# Designing a minibinder against a heavy metal-responsive regulator

The target is a heavy metal-responsive transcriptional regulator from Actinomycetota, or possibly one domain of it.

Target sequence: MLIGELADRVGVPSQTIRFYERRGLLPAPARTSNGYRSYDASAAARVRFIRAGQAAGLSLVQIRSILDLRDHGQEPCAHVAQLIEEQVADVRRRIAELTALQDELDRLRERSRRLEPGDCGDADICHILSVAGSPASA

Its site has two regions. One is a helix bearing Gln15, Arg18, Phe19, Arg22 and Arg23, near loop residues Arg31, Tyr36 and Arg37. The other, a helical stretch from Asp90 to Leu108, mixes charged residues with leucines.

The binder has 77 residues, forming two helices joined by an acidic loop.

Starting binder: SEEKLILLTMIYRLNQPKQDLRQYIDALLSYDDDDDDDDEDSERRLEMAEIAQEIIEAIDILIAEAREALAEANAAN

Here is the predicted structure of the unmutated complex.
Amino acid sequence: MLIGELADRVGVPSQTIRFYERRGLLPAPARTSNGYRSYDASAAARVRFIRAGQAAGLSLVQIRSILDLRDHGQEPCAHVAQLIEEQVADVRRRIAELTALQDELDRLRERSRRLEPGDCGDADICHILSVAGSPASA
Amino acid sequence: SEEKLILLTMIYRLNQPKQDLRQYIDALLSYDDDDDDDDEDSERRLEMAEIAQEIIEAIDILIAEAREALAEANAAN
Repeated sequence: MLIGELADRVGVPSQTIRFYERRGLLPAPARTSNGYRSYDASAAARVRFIRAGQAAGLSLVQIRSILDLRDHGQEPCAHVAQLIEEQVADVRRRIAELTALQDELDRLRERSRRLEPGDCGDADICHILSVAGSPASA
Repeated sequence: SEEKLILLTMIYRLNQPKQDLRQYIDALLSYDDDDDDDDEDSERRLEMAEIAQEIIEAIDILIAEAREALAEANAAN
């Protein structure tokens, strides 16, 4: 099938299929006698897998590593499971990082609530933003 | 601490350029080109999408480095 039919079948723009080829997720296609890109049914299955991997939050590098295992005759299921576990761990780490940032901002907000009318009266600059450089005494 | 706040802010703010670059890639790839056309404009858009993707991957490296620094700061007491 030509690139336009493949694109229609898998529900992506033809430029997305060309992008996957350039990123090494699809092999270089066969060419017709007229020079058009030619694809078989295995290409459609591969594009669907790439889209499913992206929907699950996998990077293109991670998806390529799965496809490389399959291309060399290895069963990729254990590798896919490991990548999903890493994605869960990454989400948990991002939540923890945002929570830690919230705690630091809450300390700044609490300092601002304790300001009295005279605390900033002799300067244009507020002391709230200097808190990041004031470590707790041991 | 100041170091922890700086690192946490850096990690937080680095995710915005990644999102913007993903939207840019999507726009480049959705452009109305002939399906099997290797013209100069189509090839340029694909090259720009690849560059944007490489920048996303470089940002991920920077985030990983900031996380390593944050872990070291958390371990130091």

Every structure and outcome here is a computed prediction, and nothing comes from a laboratory measurement. Each step edits the running best, initially this starting design. Edited residues are always the binder's, and the residues they contact are the target's.

## Step 1: Glu47 to Asp and Glu50 to Asp

On the second helix, Glu47 grazes the target's Arg22 and Glu50 forms a salt bridge with it. What happens when both acids are shortened?

Result: Predicted binding is stronger, and both edits are carried forward. Asp47 makes a salt bridge to Arg22, while Asp50 rests against Arg22 and pairs with both it and Arg23. The shorter side chains probably place their charges better.

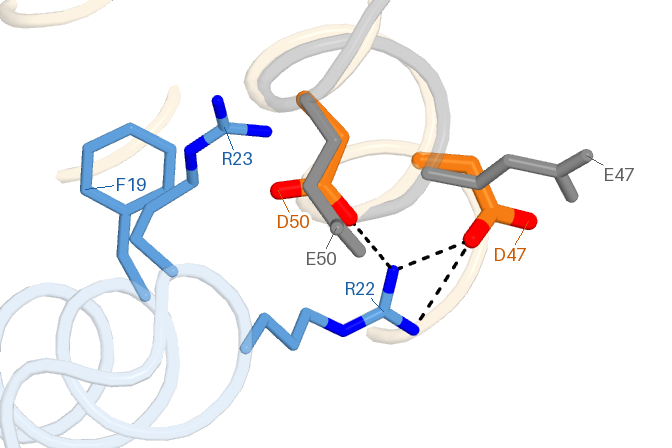
Glu47 to Asp and Glu50 to Asp near Phe19, Arg22 and Arg23, with old side chains gray, new ones orange and target residues blue. Here and below, any dashes link polar atoms that lie close in one sampled model; the discussion ignores those that don't recur across predictions.

## Step 2: Leu29 to Ser and Asp36 to Ala

Leu29, on the first helix, lies against Gln15 and Phe19. Loop residue Asp36 touches Tyr36 and holds Arg37 by a salt bridge and a backbone hydrogen bond. Can smaller residues serve?

Result: The predicted loss is large, with no reliable bound arrangement. Exposing Phe19, losing the charge pair, or both could be responsible.

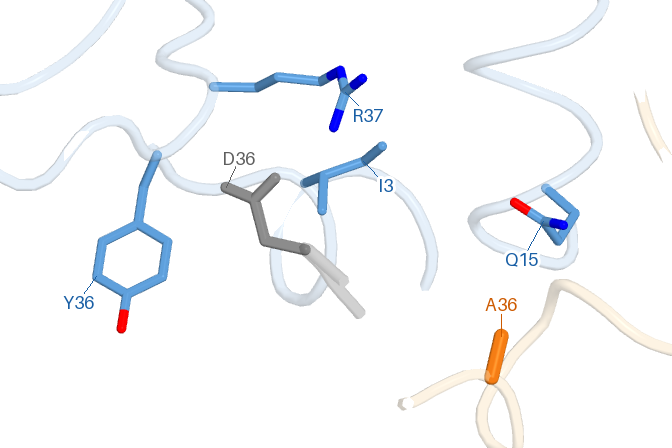
Asp36 to Ala, overlaid on the earlier pose, with Ile3, Gln15, Tyr36 and Arg37.

## Step 3: Asp35 to Gly and Ser42 to Gly

Asp35, in the loop, brushes Ile3 and Gly4. Ser42, on the second helix, hydrogen-bonds to Gln15 and Arg18. How much do these side chains matter?

Result: Predicted binding is about the same, and the running best stays. Gly35 skims Ile3 and Ser14, and Gly42 bonds to Gln15 through its backbone. Neither side chain appears essential.

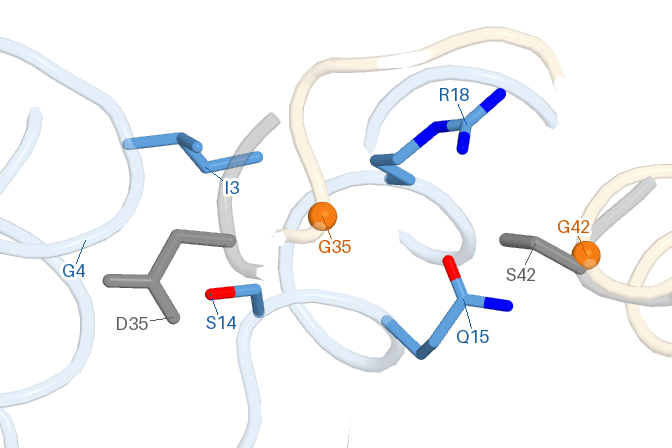
Ser42 to Gly and Asp35 to Gly, with Ile3, Gly4, Ser14, Gln15 and Arg18.

## Step 4: Asn15 to Phe and Glu54 to Asp

Asn15, on the first helix, only just reaches Arg94. Glu54, on the second, pairs with Arg23. What do a ring and a shorter acid bring?

Result: A predicted gain makes this the running best. Phe15 settles against Arg94, and Asp54 keeps the bridge to Arg23. An aromatic ring suits arginine's broad side chain, which may explain the gain, though either edit could contribute.

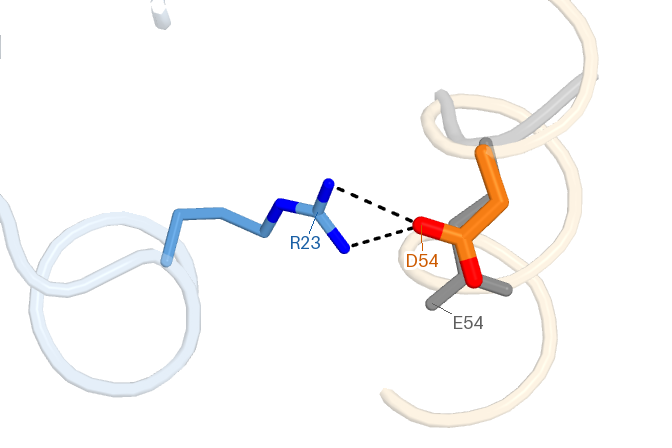
Glu54 to Asp beside Arg23.

## Step 5: Arg45 to Gly and Leu46 to Val

On the second helix, Arg45 grazes Gln15, while Leu46 nestles among Gln15, Arg18, Phe19 and Arg22. What follows from trimming both?

Result: Predicted binding is far weaker, and the binder has no dependable placement. Valine may be too short to fill leucine's niche, and both glycine and valine tend to favor helices less than the residues they replace.

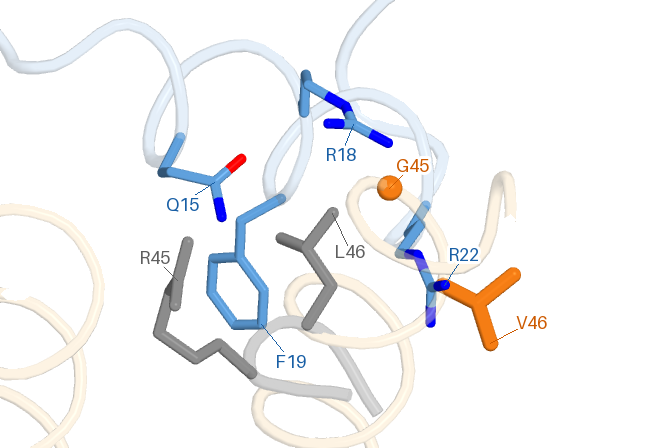
Leu46 to Val and Arg45 to Gly, overlaid on the earlier pose, with Gln15, Arg18, Phe19 and Arg22.

## Step 6: Asp36 to Gly and Asp41 to Gln

Asp36 touches Ile3 and Tyr36 and bonds to Arg37. Asp41, on the second helix, has no lasting target contact. Does the binder need these acids?

Result: Predicted binding hardly moves, so neither edit is kept. Gly36 and Gln41 make no stable contacts. Asp36 thus looks dispensable, pointing to Leu29 to Ser as the likelier cause in step 2.

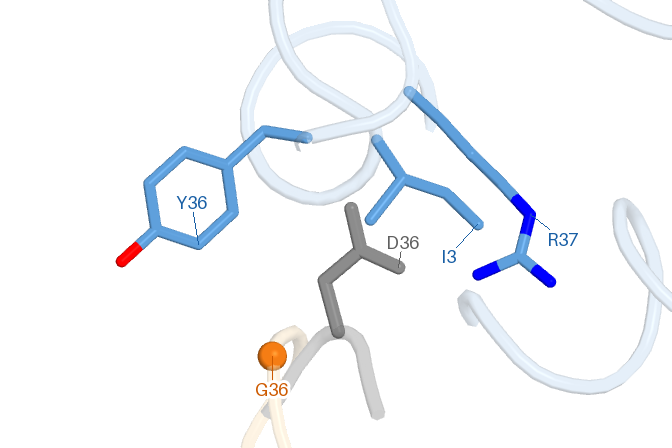
Asp36 to Gly, with Ile3, Tyr36 and Arg37.

## Step 7: Phe15 to His and Tyr31 to His

Phe15 lies against Arg94, while Tyr31, in the loop, has no regular partner. How does histidine fare in both places?

Result: There is no clear predicted change, and the running best stays. His15 still leans on Arg94, and His31 remains unengaged. A smaller, more polar ring seems adequate at position 15.

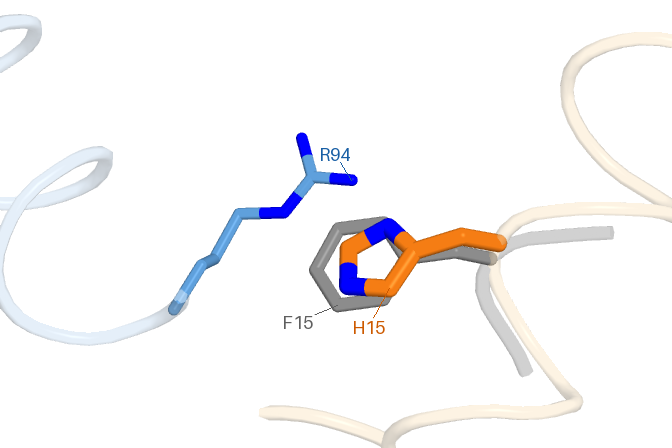
Phe15 to His beside Arg94.

## Step 8: Leu8 to Arg and Leu46 to Asn

Leu8, on the first helix, sits against Glu97, Ala100 and Leu101. Leu46 occupies the niche by Phe19. Can polar residues take over?

Result: A large predicted loss follows, and the modelled complex is uncertain. Each edit removes hydrophobic packing from one region of the site, so either could be at fault.

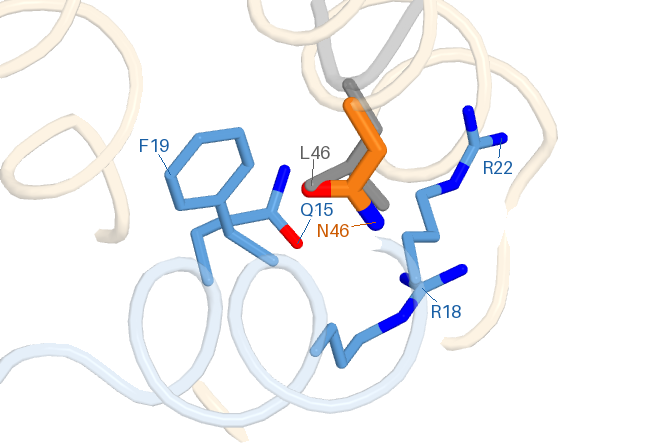
Leu46 to Asn, overlaid on the earlier pose, with Gln15, Arg18, Phe19 and Arg22.

## Step 9: Phe15 to Leu and Glu57 to Asp

Phe15 rests on Arg94. Glu57, on the second helix, pairs with Arg23 and touches Val61. What comes of exchanging the ring and shortening this acid?

Result: Predicted binding is much weaker. Leu15 only brushes Arg94, and Asp57 keeps its salt bridge but leaves Val61. Looser packing at both positions may contribute, though these modest changes do not fully explain the drop.

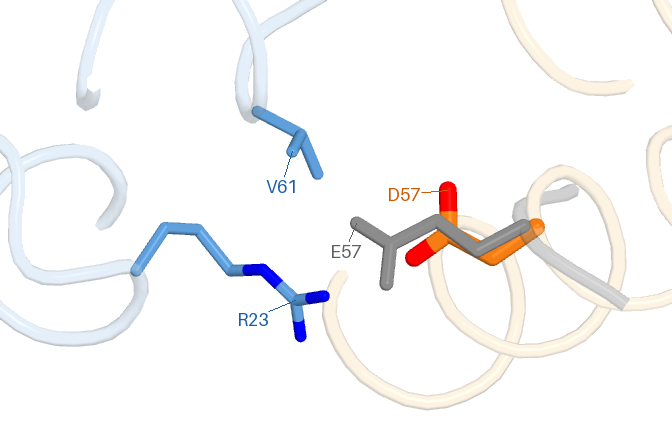
Glu57 to Asp, with Arg23 and Val61.

## Step 10: Ala49 to Glu and Arg67 to Tyr

Both are on the second helix. Ala49 touches Phe19. Arg67 bridges Asp90 and Glu97 while lying against the like-charged Arg93. How do an acid and a ring fit?

Result: The predicted loss is large, leaving no trustworthy pose. Glutamate may crowd Phe19 with an unwelcome charge, and tyrosine cannot replace arginine's salt bridges.

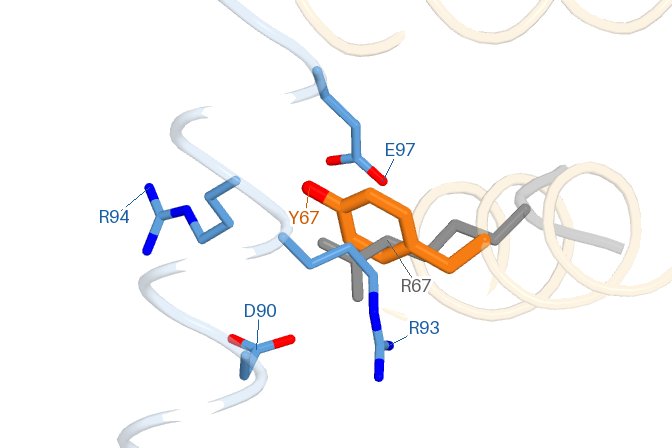
Arg67 to Tyr, overlaid on the earlier pose, with Asp90, Arg93, Arg94 and Glu97.

## Step 11: Asp47 to Thr and Arg67 to Gly

Asp47 pairs with Arg22, and Arg67 with Asp90 and Glu97. What if both become neutral?

Result: Predicted binding is weaker. Thr47 hydrogen-bonds to Arg22, and Gly67 loses steady contact. Lost charge pairing is the likely cost. Since a pose survives without Arg67, step 10 probably involved more than losing its salt bridges.

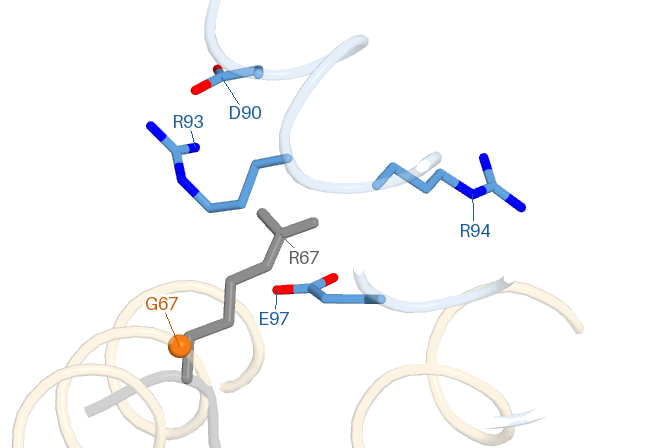
Arg67 to Gly, with Asp90, Arg93, Arg94 and Glu97.

## Step 12: Phe15 to Ile and Asp50 to Gln

Phe15 contacts Arg94, and Asp50 pairs with Arg22 and Arg23. Can a branched side chain and an amide stand in?

Result: Predicted binding falls sharply, and no convincing complex emerges. Glutamine lacks the charge that complements those arginines, and isoleucine lacks a flat face for Arg94. Either may matter.

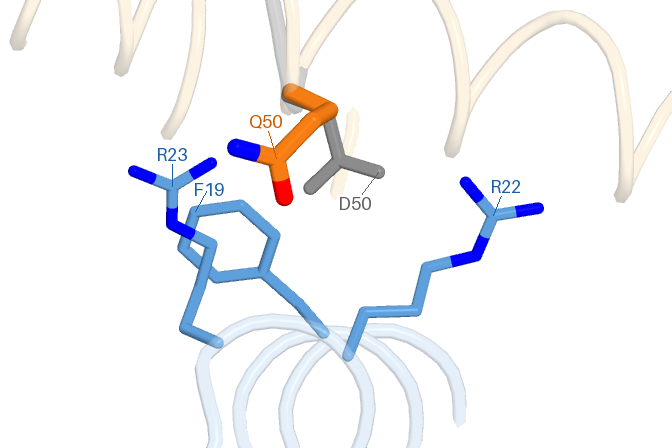
Asp50 to Gln, overlaid on the earlier pose, with Phe19, Arg22 and Arg23.

## Step 13: Phe15 to Leu and Glu43 to Arg

Phe15 sits on Arg94. Glu43, on the second helix, bridges Arg18 and Arg22. What does a charge reversal do alongside leucine?

Result: This is a predicted loss. Leu15 does lie against Arg94 here, but Arg43 merely grazes Arg22. Repulsion replacing attraction is a plausible cause, although the missing ring may share the blame.

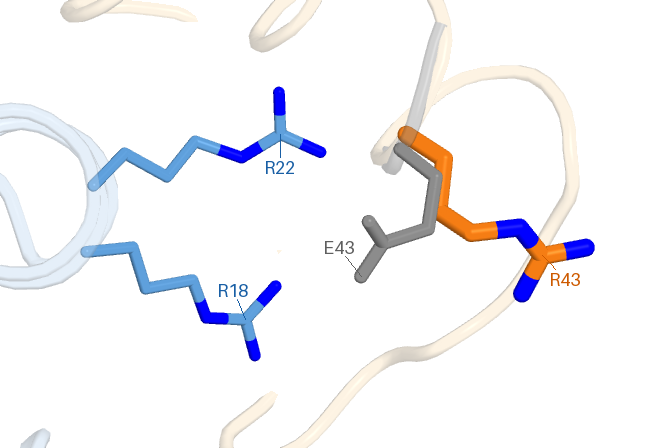
Glu43 to Arg, with Arg18 and Arg22.

## Step 14: Phe15 to Glu and Asp50 to Trp

Phe15 meets Arg94, while Asp50 faces Arg22 and Arg23. What if the ring becomes an acid and the acid a ring?

Result: Predicted binding is far weaker, with the binder's position unresolved. Tryptophan brings bulk and no charge to position 50. Glu15 could in principle pair with Arg94, but the target's nearby Glu97 might repel it.

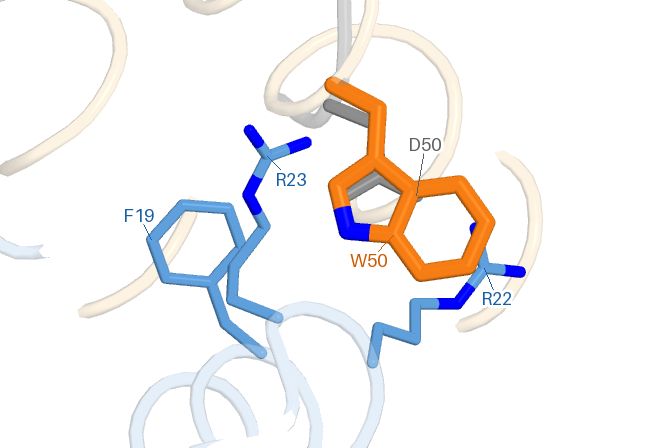
Asp50 to Trp, overlaid on the earlier pose, with Phe19, Arg22 and Arg23.

## Step 15: Glu2 to Met and Asp38 to Glu

Glu2, on the first helix, skims Ser134. Asp38, in the loop, pairs with Arg18, Arg31 and Arg37. Do a hydrophobic residue and a longer acid make a difference?

Result: Predicted binding is essentially level, and the edits are dropped. Met2 touches Val131, while Glu38 keeps Arg31 and Arg37 but releases Arg18. The changes may be minor, or may cancel.

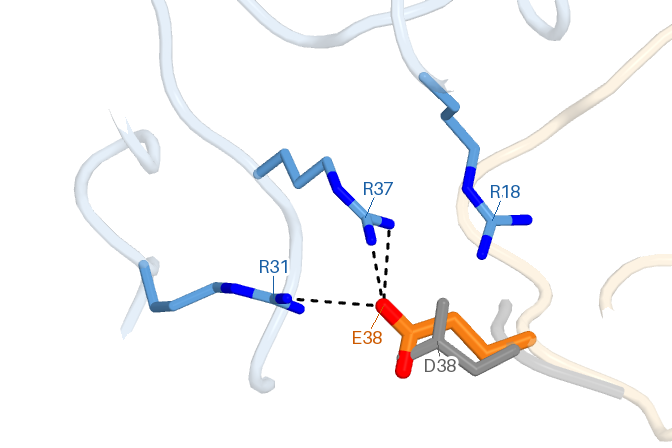
Asp38 to Glu, with Arg18, Arg31 and Arg37.

## Step 16: Phe15 to Ile and Ser42 to Ala

Phe15 leans on Arg94, and Ser42 hydrogen-bonds to Gln15 and Arg18. How do nonpolar, ringless replacements fare?

Result: Predicted binding weakens. Ile15 scarcely reaches Arg94, and Ala42 bonds to Gln15 through its backbone. Glycine did likewise in step 3 without evident cost, so Ile15 is the likelier culprit. The larger loss in step 12 then suggests an added penalty from Gln50.

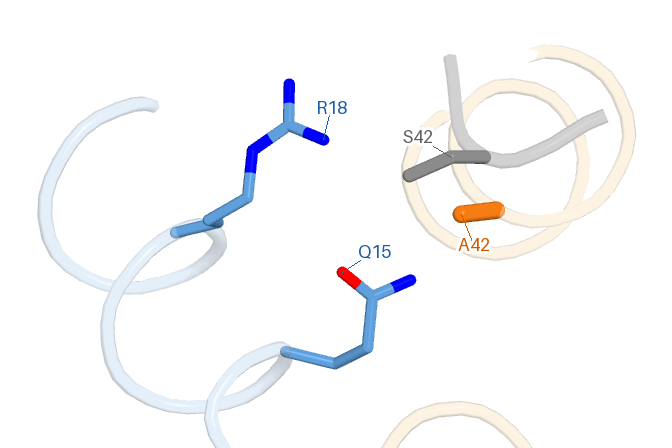
Ser42 to Ala, with Gln15 and Arg18.

## Step 17: Glu43 to Asn and Leu46 to Trp

Glu43 pairs with Arg18 and Arg22, and Leu46 fits among those arginines, Gln15 and Phe19. What do an amide and a large ring do here?

Result: The outcome is a large predicted loss. Asn43 makes no lasting contact. Trp46 touches the same residues as leucine, but the binder's Asp50 no longer rests against Arg22. Tryptophan may distort the fit, compounding the lost salt bridges.

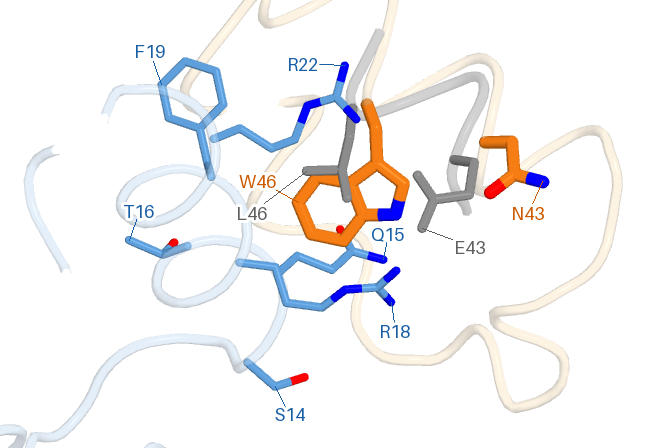
Leu46 to Trp and Glu43 to Asn, with Ser14, Gln15, Thr16, Arg18, Phe19 and Arg22.

## Step 18: Ile25 to Leu and Ala49 to Gly

Ile25, on the first helix, and Ala49, on the second, both touch Phe19. How does that contact respond to small changes in shape?

Result: Predicted binding is much weaker, and no pose can be trusted. The fit around Phe19 may be exacting, or glycine may loosen the helix.

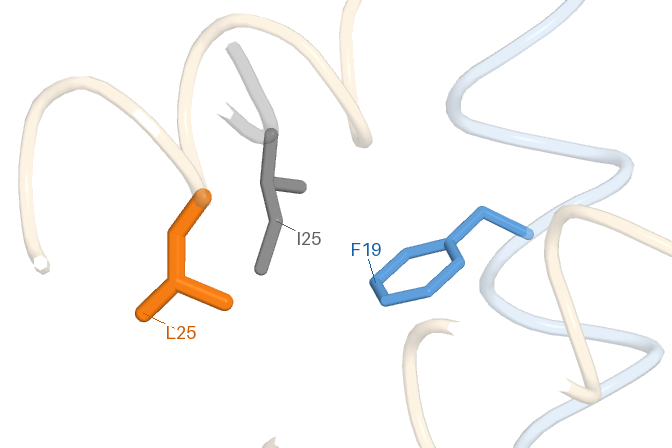
Ile25 to Leu, overlaid on the earlier pose, beside Phe19.

## What this target wants from a binder

The overall best is the design from step 4, carrying Asn15 to Phe, Glu47 to Asp, Glu50 to Asp and Glu54 to Asp. Its predicted binding is stronger than the starting design's, and its interface is modelled with confidence.

Final binder: SEEKLILLTMIYRLFQPKQDLRQYIDALLSYDDDDDDDDEDSERRLDMADIAQDIIEAIDILIAEAREALAEANAAN

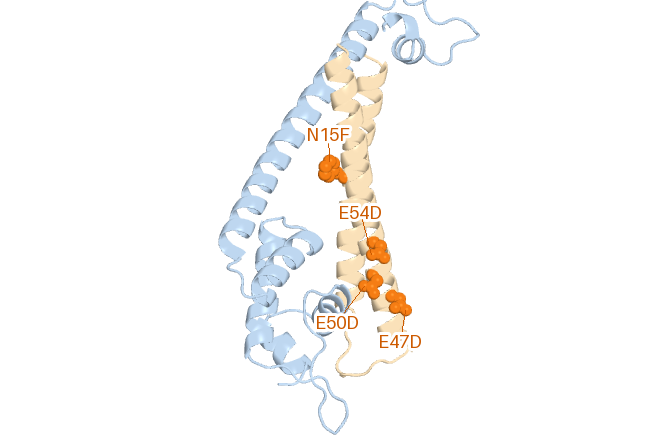
The final complex, with the target pale blue, the binder pale orange and side chains that differ from the start as orange spheres.

Because edits came in pairs, lessons about single positions are inferences. The predictions favor a close hydrophobic fit around the target's Phe19, supplied by the binder's Ile25, Leu29, Leu46 and Ala49. Every step that altered one of these brought a large predicted loss.

They also favor acids facing the target's Arg18, Arg22 and Arg23: aspartate at binder positions 47, 50 and 54, and glutamate at 43 and 57, the latter also reaching Val61. The binder's Asp35, Asp36, Asp38 and Ser42 appear more forgiving.

In the other region, the modelled interface sets the binder's Leu8 and Tyr12 against the target's Leu101. The predictions favor a ring, phenylalanine or histidine, at binder position 15 against Arg94, and arginine at 67 to meet Asp90 and Glu97. They argue against replacing that ring with a branched or acidic residue, neutralizing or reversing the acids at 43 and 50, and changing the size or polarity of the side chains around Phe19.